# An antibody against a phosphohistidine phosphatase, side chain by side chain

The target, a phosphohistidine phosphatase from Hyphomicrobiales: MPKLLLLRHAKSDWHSGARTDFERPLNARGREAAEAMGAFMAAEGLAPDLVLCSPSKRTRETLELVAKSLQLPEDVRFPEVLYEENDGDYQAVLRNEAGEARCCLVVGHNPMTYEAALSLAGDGASHDMARLAVKYPSGTLSILEFDAPWAELKTGSGRLTGYVRPADLTS

The starting binder, an antibody Fv: VH: EVQLVESGGGLVQPGGSLRLSCAASGFIFSDYNIHWVRQAPGKGLEWVASIQVFLGYTYYADSVKGRFTISADTSKNTAYLQMNSLRAEDTAVYYCARSQSHPFDYWGQGTLVTVSS VL: DIQMTQSPSSLSASVGDRVTITCRASQRIYGNRYLAWYQQKPGKAPKLLIYSTSKLHSGVPSRFSGSRSGTDFTLTISSLQPEDFATYYCQQSQNPSSRTFGQGTKVEIK

Co-folded model of the target and the binder:
């Protein structure tokens, strides 16, 4: 049964002096949030056997900080398509790249992360579905489970089994 | 173009040490795993060690644990194999290879290590 | 550790022949993604042929194919060409701390 861990990068620093958007790093709050999310994932036993991470600075930093608590697999990939503006289709990336993974962690950007979560979640607990319908803040994790192989992912094919924001971890 | 260039092979006495280098170019070094595979004269392939460069995870064959250390220097795009307490059965051509997931999709040309008195 | 036993250890064949090489795992391999095939010519480094049990690496001719039945993995060359005379190795990589190659199969000209 495939499981998707869909993580939006943590809060980034708009005043860092980075020359490009690609190089824009996390801010201090974002770093704390990423570490907290990693600890949460470890405590919940959310251990991926595949990671697909956008190649940008802020997504790589999010992943590094998650790895402080969560044991990540050897198989960590940095597909350029996860960073692409406007037309990144994360559902398509998963269909093409996730293969036989039992649990795939995606670290990406809005709107693509949010669009993927919204489109894939066919059902779930009403509280999680309601929060997903509203927004997808920096550092948010969605947990989705599927009955079919990755190659057969389609709109509504997943069950949302968790929606966790960094703010949820401080209370 | 992808390049992996091994160096540091040579003749060494039993109990000696040698450090192999694998200089990488043509790809983002920290995005890949680097592997050492050896082949004794006239024999098959034997995996030796691997490093997941991004997170620094290392893995070793039982035959070399405690004697060999794999490392990487991302500022130089180079992986290393430190070989200590060398034995005659360590005599082989040592290849470095890369992978992004499981298959070793590119290999260097190899460097010969001879352990002999 | 998972031992990979290749058969045959060598074979002689003519250009145009169908060649089959089998690699048997000593334990179940729980995914196609963990199995690859390599070709090695004398004095050269190995080269990836097939990954994920059956997928051709870029630039590999379609006469090469891979398949599995349980713990048996098969490399097939449908019509042997002169450039295919080489040694072939399977490899499993299920556990990153325990990767094993088969002992190799040498394909020689008859």

The site spans a helical stretch from Arg60 to Ala67, the loop from Leu70 to Phe78, and loop residues Asp49, Pro55 and Glu100 to Arg102. Antibody residues carry H: for the heavy chain or L: for the light chain, and residues without a prefix are the target's. Numbering is sequential along each chain, rather than following an antibody scheme.

All structures and binding outcomes here are computed, and none has been measured. Each candidate adds one mutation to the running best, which begins as the starting binder.

## The first two heavy-chain loops

Problem: What happens to binding with H:N33M, in CDR-H1?

Solution: It likely goes down. H:Asn33 hydrogen-bonds to Glu74, whereas methionine only rests against it. H:His102 picks up a hydrogen bond to Glu74, but that apparently does not make up for placing a greasy side chain beside a carboxylate.

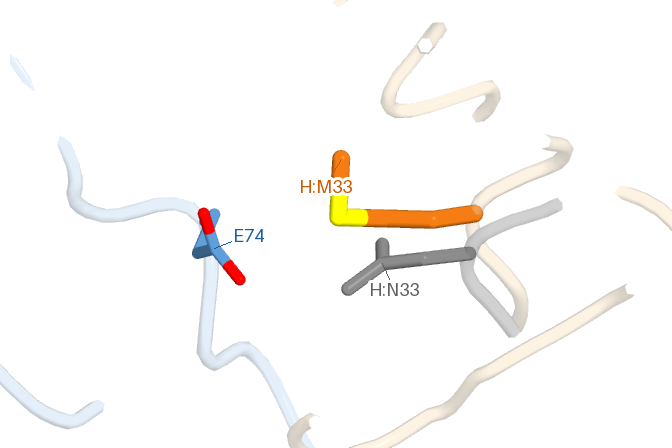
H:N33M beside Glu74, with the old side chain in gray, the new one in orange and the target in blue. Each close-up shows one of several predicted models, with close polar atoms joined by dashes; the text counts only contacts that most of the models share.

Problem: How does H:D31G, in the same loop, compare with the running best?

Solution: It probably underperforms by a wide margin. H:Asp31 forms a salt bridge with Arg60 and lies against Phe78. With glycine, the antibody has no reliable predicted placement, perhaps because both contacts vanish and the loop loosens.

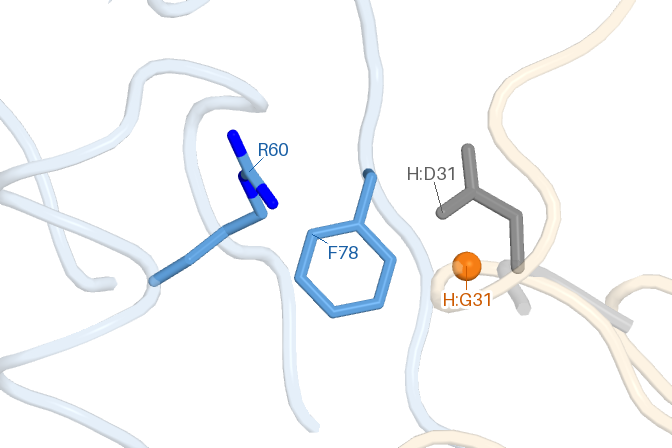
H:D31G with Arg60 and Phe78.

Problem: Does H:Y57S, in CDR-H2, strengthen or weaken the complex?

Solution: It is predicted to weaken it. H:Tyr57 covers Gln71 and Leu72 and hydrogen-bonds to the Leu72 backbone. Serine keeps a hydroxyl but seems too short to use it, and makes no lasting contact. Nearby, H:Phe54 loses touch with Arg60.

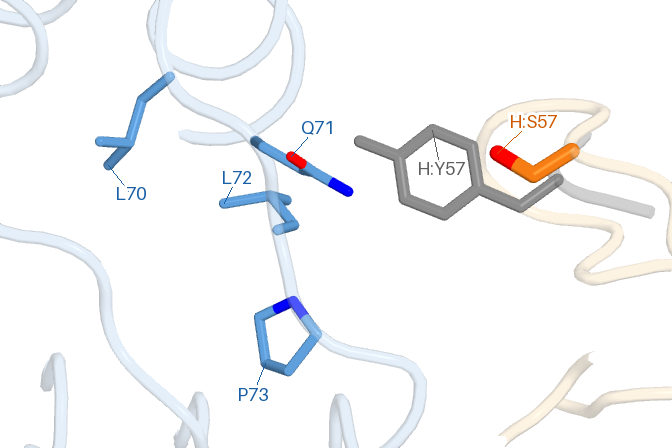
H:Y57S beside the loop from Leu70 to Pro73.

Problem: What happens to binding with H:D31E?

Solution: It likely drops. Glutamate still touches Phe78, but aspartate's salt bridge to Arg60 is gone. The charge is the same, so the extra carbon probably puts the carboxylate out of position. Elsewhere, L:Arg33 ends up near the like-charged Arg77.

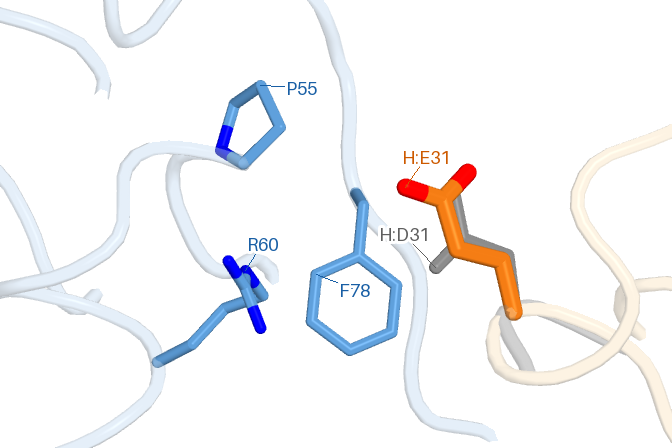
H:D31E with Pro55, Arg60 and Phe78.

Problem: How does H:Y57G fare against the running best?

Solution: It probably falls far behind. Glycine has nothing to replace tyrosine's ring or its hydrogen bond, and no dependable complex emerges. Together with the serine result, this suggests the position needs a side chain that reaches Leu72.

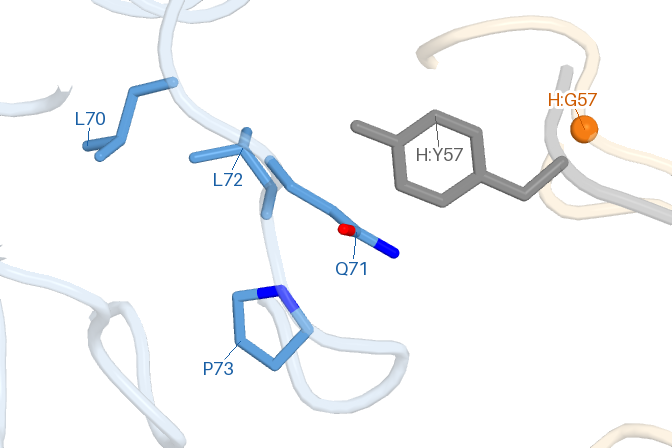
H:Y57G next to Leu70, Gln71, Leu72 and Pro73.

Problem: Does H:F54W, also in CDR-H2, strengthen or weaken the complex?

Solution: It is expected to weaken it greatly. H:Phe54 nestles among Arg60, Leu63, Glu64 and Phe78, while the tryptophan candidate has no convincing bound arrangement. A space that fits one ring may be too tight for two fused rings.

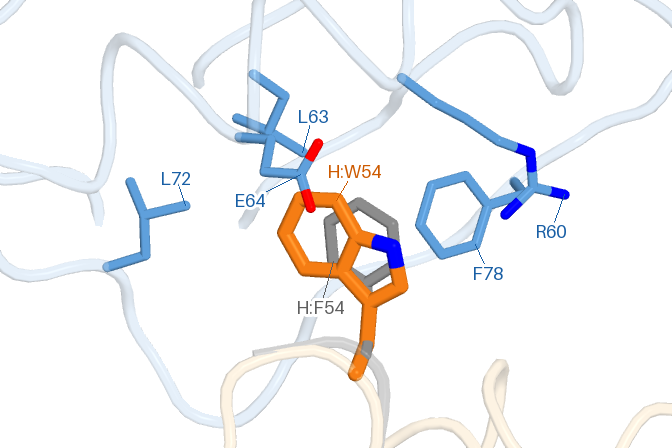
H:F54W among Arg60, Leu63, Glu64, Leu72 and Phe78.

Problem: What happens to binding with H:D31F?

Solution: It likely goes up, and this candidate becomes the running best. Phenylalanine gives up the salt bridge but lies against Arg60, Phe78 and now Pro55. Proline, an aromatic ring and the flat face of arginine all make good partners for a ring. That broader packing plausibly outweighs an exposed ion pair, which must compete with water.

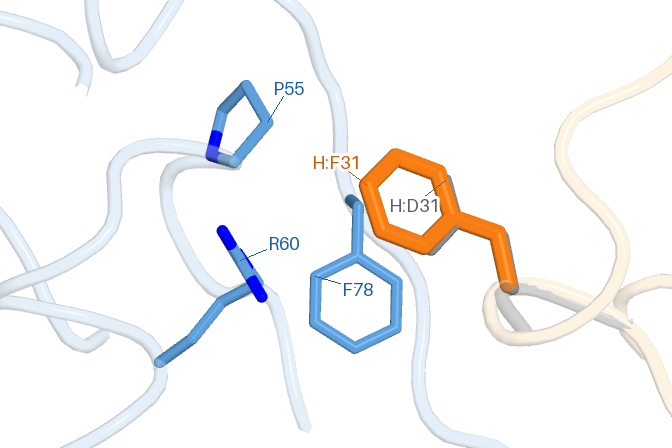
H:D31F with Pro55, Arg60 and Phe78.

Problem: How does H:Q52Y, in CDR-H2, compare with the new running best?

Solution: It probably underperforms. H:Gln52 sits against Glu74, and tyrosine keeps that contact while adding a hydrogen bond. However, H:Asn33 loses its hold on Glu74, and H:Tyr57 loses its bond to the Leu72 backbone. The bulky ring seems to gain its own bond at its neighbours' expense.

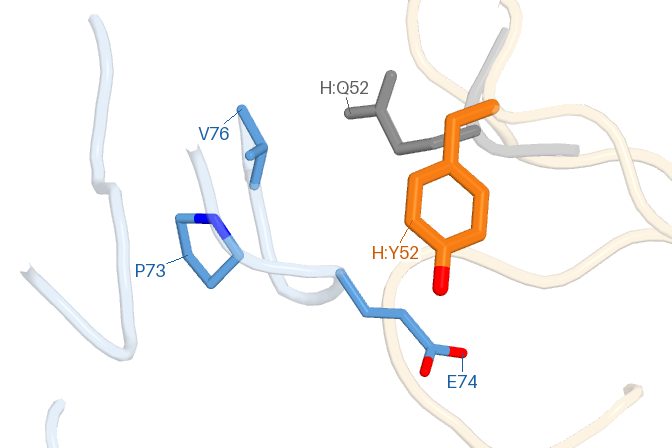
H:Q52Y near Pro73, Glu74 and Val76.

## The light-chain side

Problem: Does L:R33S, in CDR-L1, strengthen or weaken the complex?

Solution: Neither, by prediction, so arginine stays. L:Arg33 forms a salt bridge with Asp49 and meets Glu100 through packing and a backbone hydrogen bond, but it also sits near the positive Arg102. Serine makes just a hydrogen bond to Glu100, while H:His102 gains one to Asp75. Lost attraction may be offset by that new bond and by reduced repulsion.

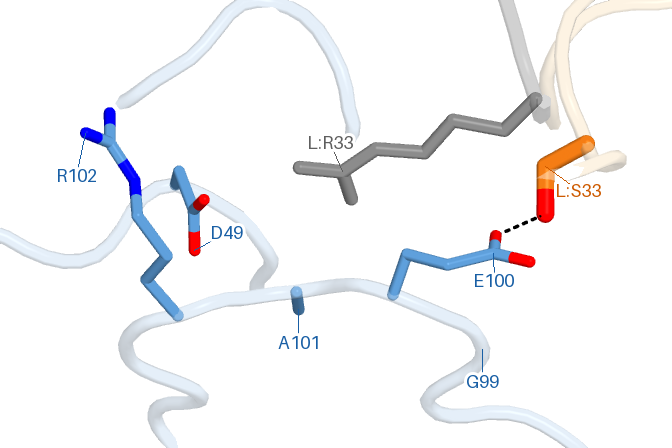
L:R33S with Asp49 and the loop from Gly99 to Arg102.

Problem: What happens to binding with L:P96I, in CDR-L3?

Solution: It likely falls sharply. L:Pro96 leans on Glu74, and with isoleucine the antibody's position on the target becomes uncertain. Proline restricts its own backbone, so it may hold the loop in shape, including nearby L:Arg99, which pairs with Glu74.

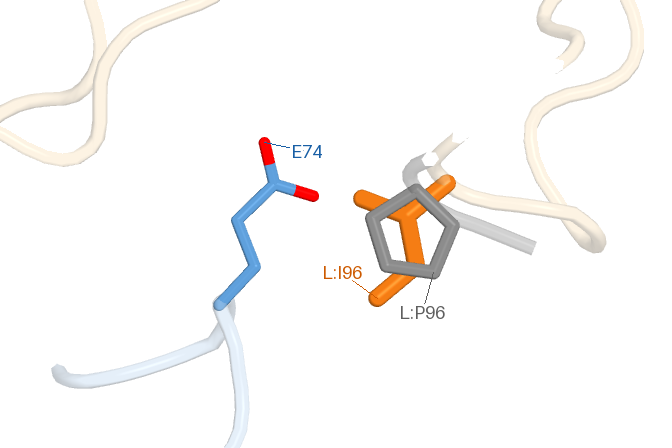
L:P96I beside Glu74.

Problem: How does L:Y30E, in CDR-L1, measure up to the running best?

Solution: It probably outperforms it, and is carried forward alongside H:D31F. Neither tyrosine nor glutamate touches the target consistently, so the contacts do not explain the gain. An effect on loop shape or overall charge is possible, but speculative.

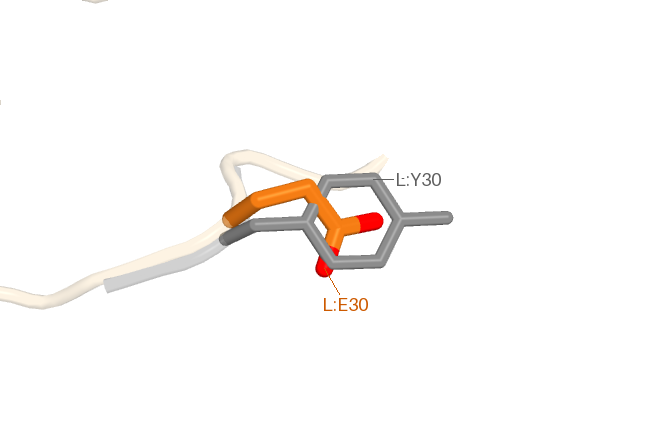
L:Y30E, with no target residue close enough to draw.

## CDR-H1 and the light-chain rim

Problem: Does H:I28T, in CDR-H1, strengthen or weaken the complex?

Solution: It is predicted to do neither, and isoleucine stays. Neither residue keeps up a contact with the target, which may be why a smaller, more polar side chain makes little difference.

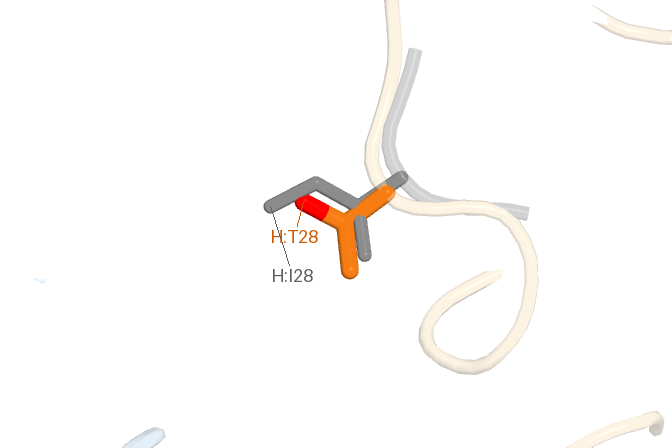
H:I28T, with no target residue in range.

Problem: What happens to binding with L:H57R, in CDR-L2?

Solution: It likely stays put, so histidine remains. Arginine brings length and a positive charge, but like histidine it finds no stable partner on the target.

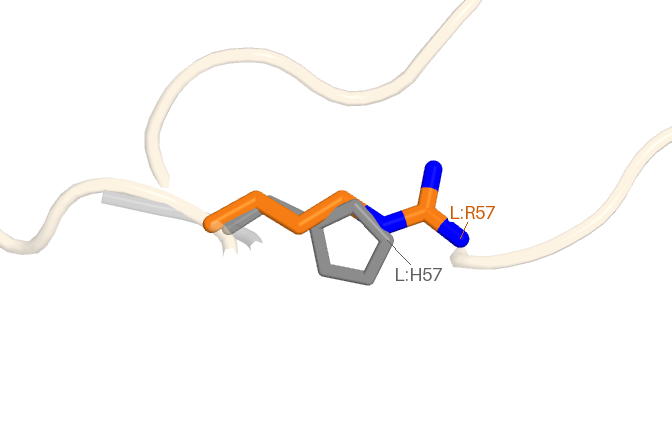
L:H57R, with no target residue near enough to show.

Problem: How does L:T53A, in the same loop, compare with the running best?

Solution: It probably matches it and is not adopted. Threonine has no persistent target contact for alanine to lose, and alanine adds none.

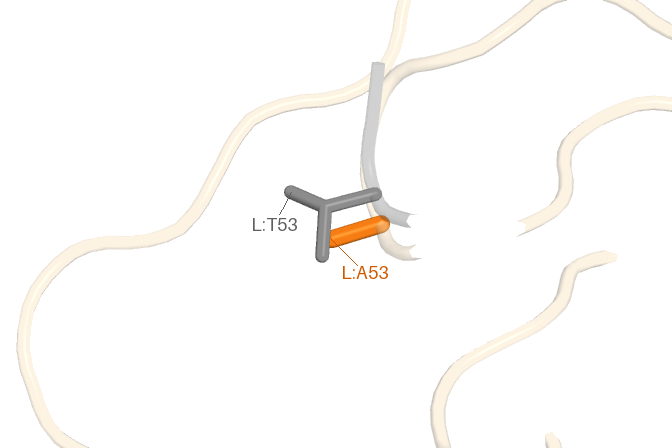
L:T53A, with no target residue close by.

Problem: Does H:F31I strengthen or weaken the complex?

Solution: The prediction is a much weaker complex. Isoleucine still touches Arg60 and Phe78 but misses Pro55. Despite new contacts from H:Ile28 and H:Gln100, H:Phe54 slips off Arg60, and H:Asn33 and H:Gln52 stop packing against Glu74. Hydrophobicity alone seems insufficient here: a branched side chain lacks the ring's reach and flat face.

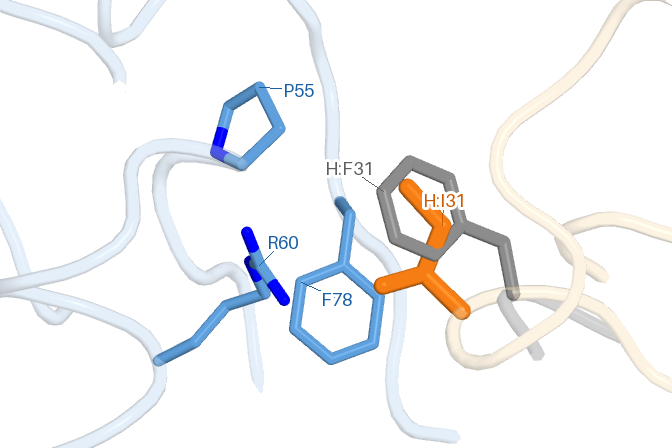
H:F31I with Pro55, Arg60 and Phe78.

Problem: What happens to binding with L:Y34F, in CDR-L1?

Solution: It likely holds level, and tyrosine is kept. The mutation removes only a hydroxyl, and neither ring engages the target steadily.

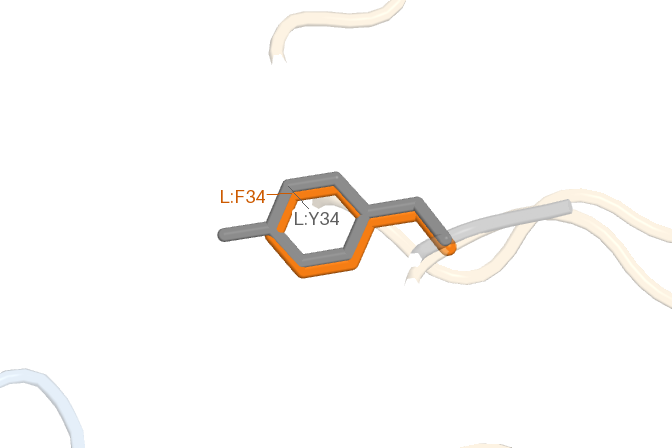
L:Y34F, with no target residue within drawing distance.

## The whole interface

The best design overall carries H:D31F and L:Y30E. Its modelled interface is confident, and it is predicted to bind far better than the starting antibody.

Its sequences: VH: EVQLVESGGGLVQPGGSLRLSCAASGFIFSFYNIHWVRQAPGKGLEWVASIQVFLGYTYYADSVKGRFTISADTSKNTAYLQMNSLRAEDTAVYYCARSQSHPFDYWGQGTLVTVSS VL: DIQMTQSPSSLSASVGDRVTITCRASQRIEGNRYLAWYQQKPGKAPKLLIYSTSKLHSGVPSRFSGSRSGTDFTLTISSLQPEDFATYYCQQSQNPSSRTFGQGTKVEIK

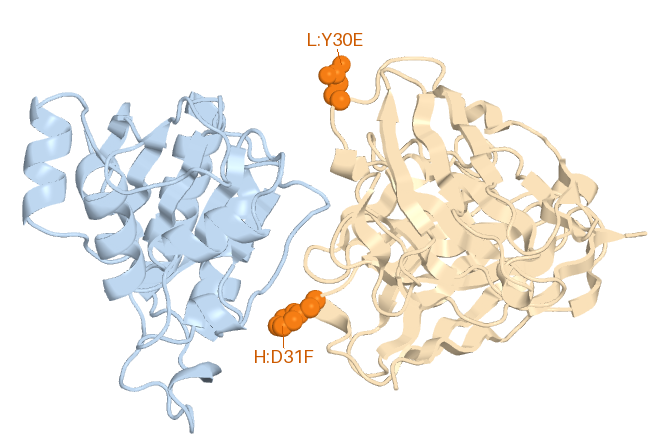
The final complex, with the target in pale blue, the antibody in pale orange and the mutated side chains as orange spheres.

The predictions favor aromatic side chains of the right size at three heavy-chain positions. H:Phe31 spans Pro55, Arg60 and Phe78, H:Phe54 fits among Arg60, Leu63, Glu64 and Phe78, and H:Tyr57 reaches Leu72 and its backbone. They disfavor glycine, glutamate or isoleucine at H:31, tryptophan at H:54, and serine or glycine at H:57.

Around Glu74, they favor keeping the polar H:Asn33 and H:Gln52 and the rigid L:Pro96, and avoiding methionine, tyrosine and isoleucine at those respective positions. The final model also has L:Arg99 pairing with Glu74, H:Leu55 against Leu72, H:Ser101 hydrogen-bonding to Asp75 and Arg77, and L:Asn32 bonding to Glu100, though no candidate tests these residues.

The rim looks more forgiving. L:33 accepts serine as well as arginine, and H:28, L:34, L:53 and L:57 each tolerate the one mutation tried. At L:30, the predictions favor glutamate over tyrosine, even without a steady target contact.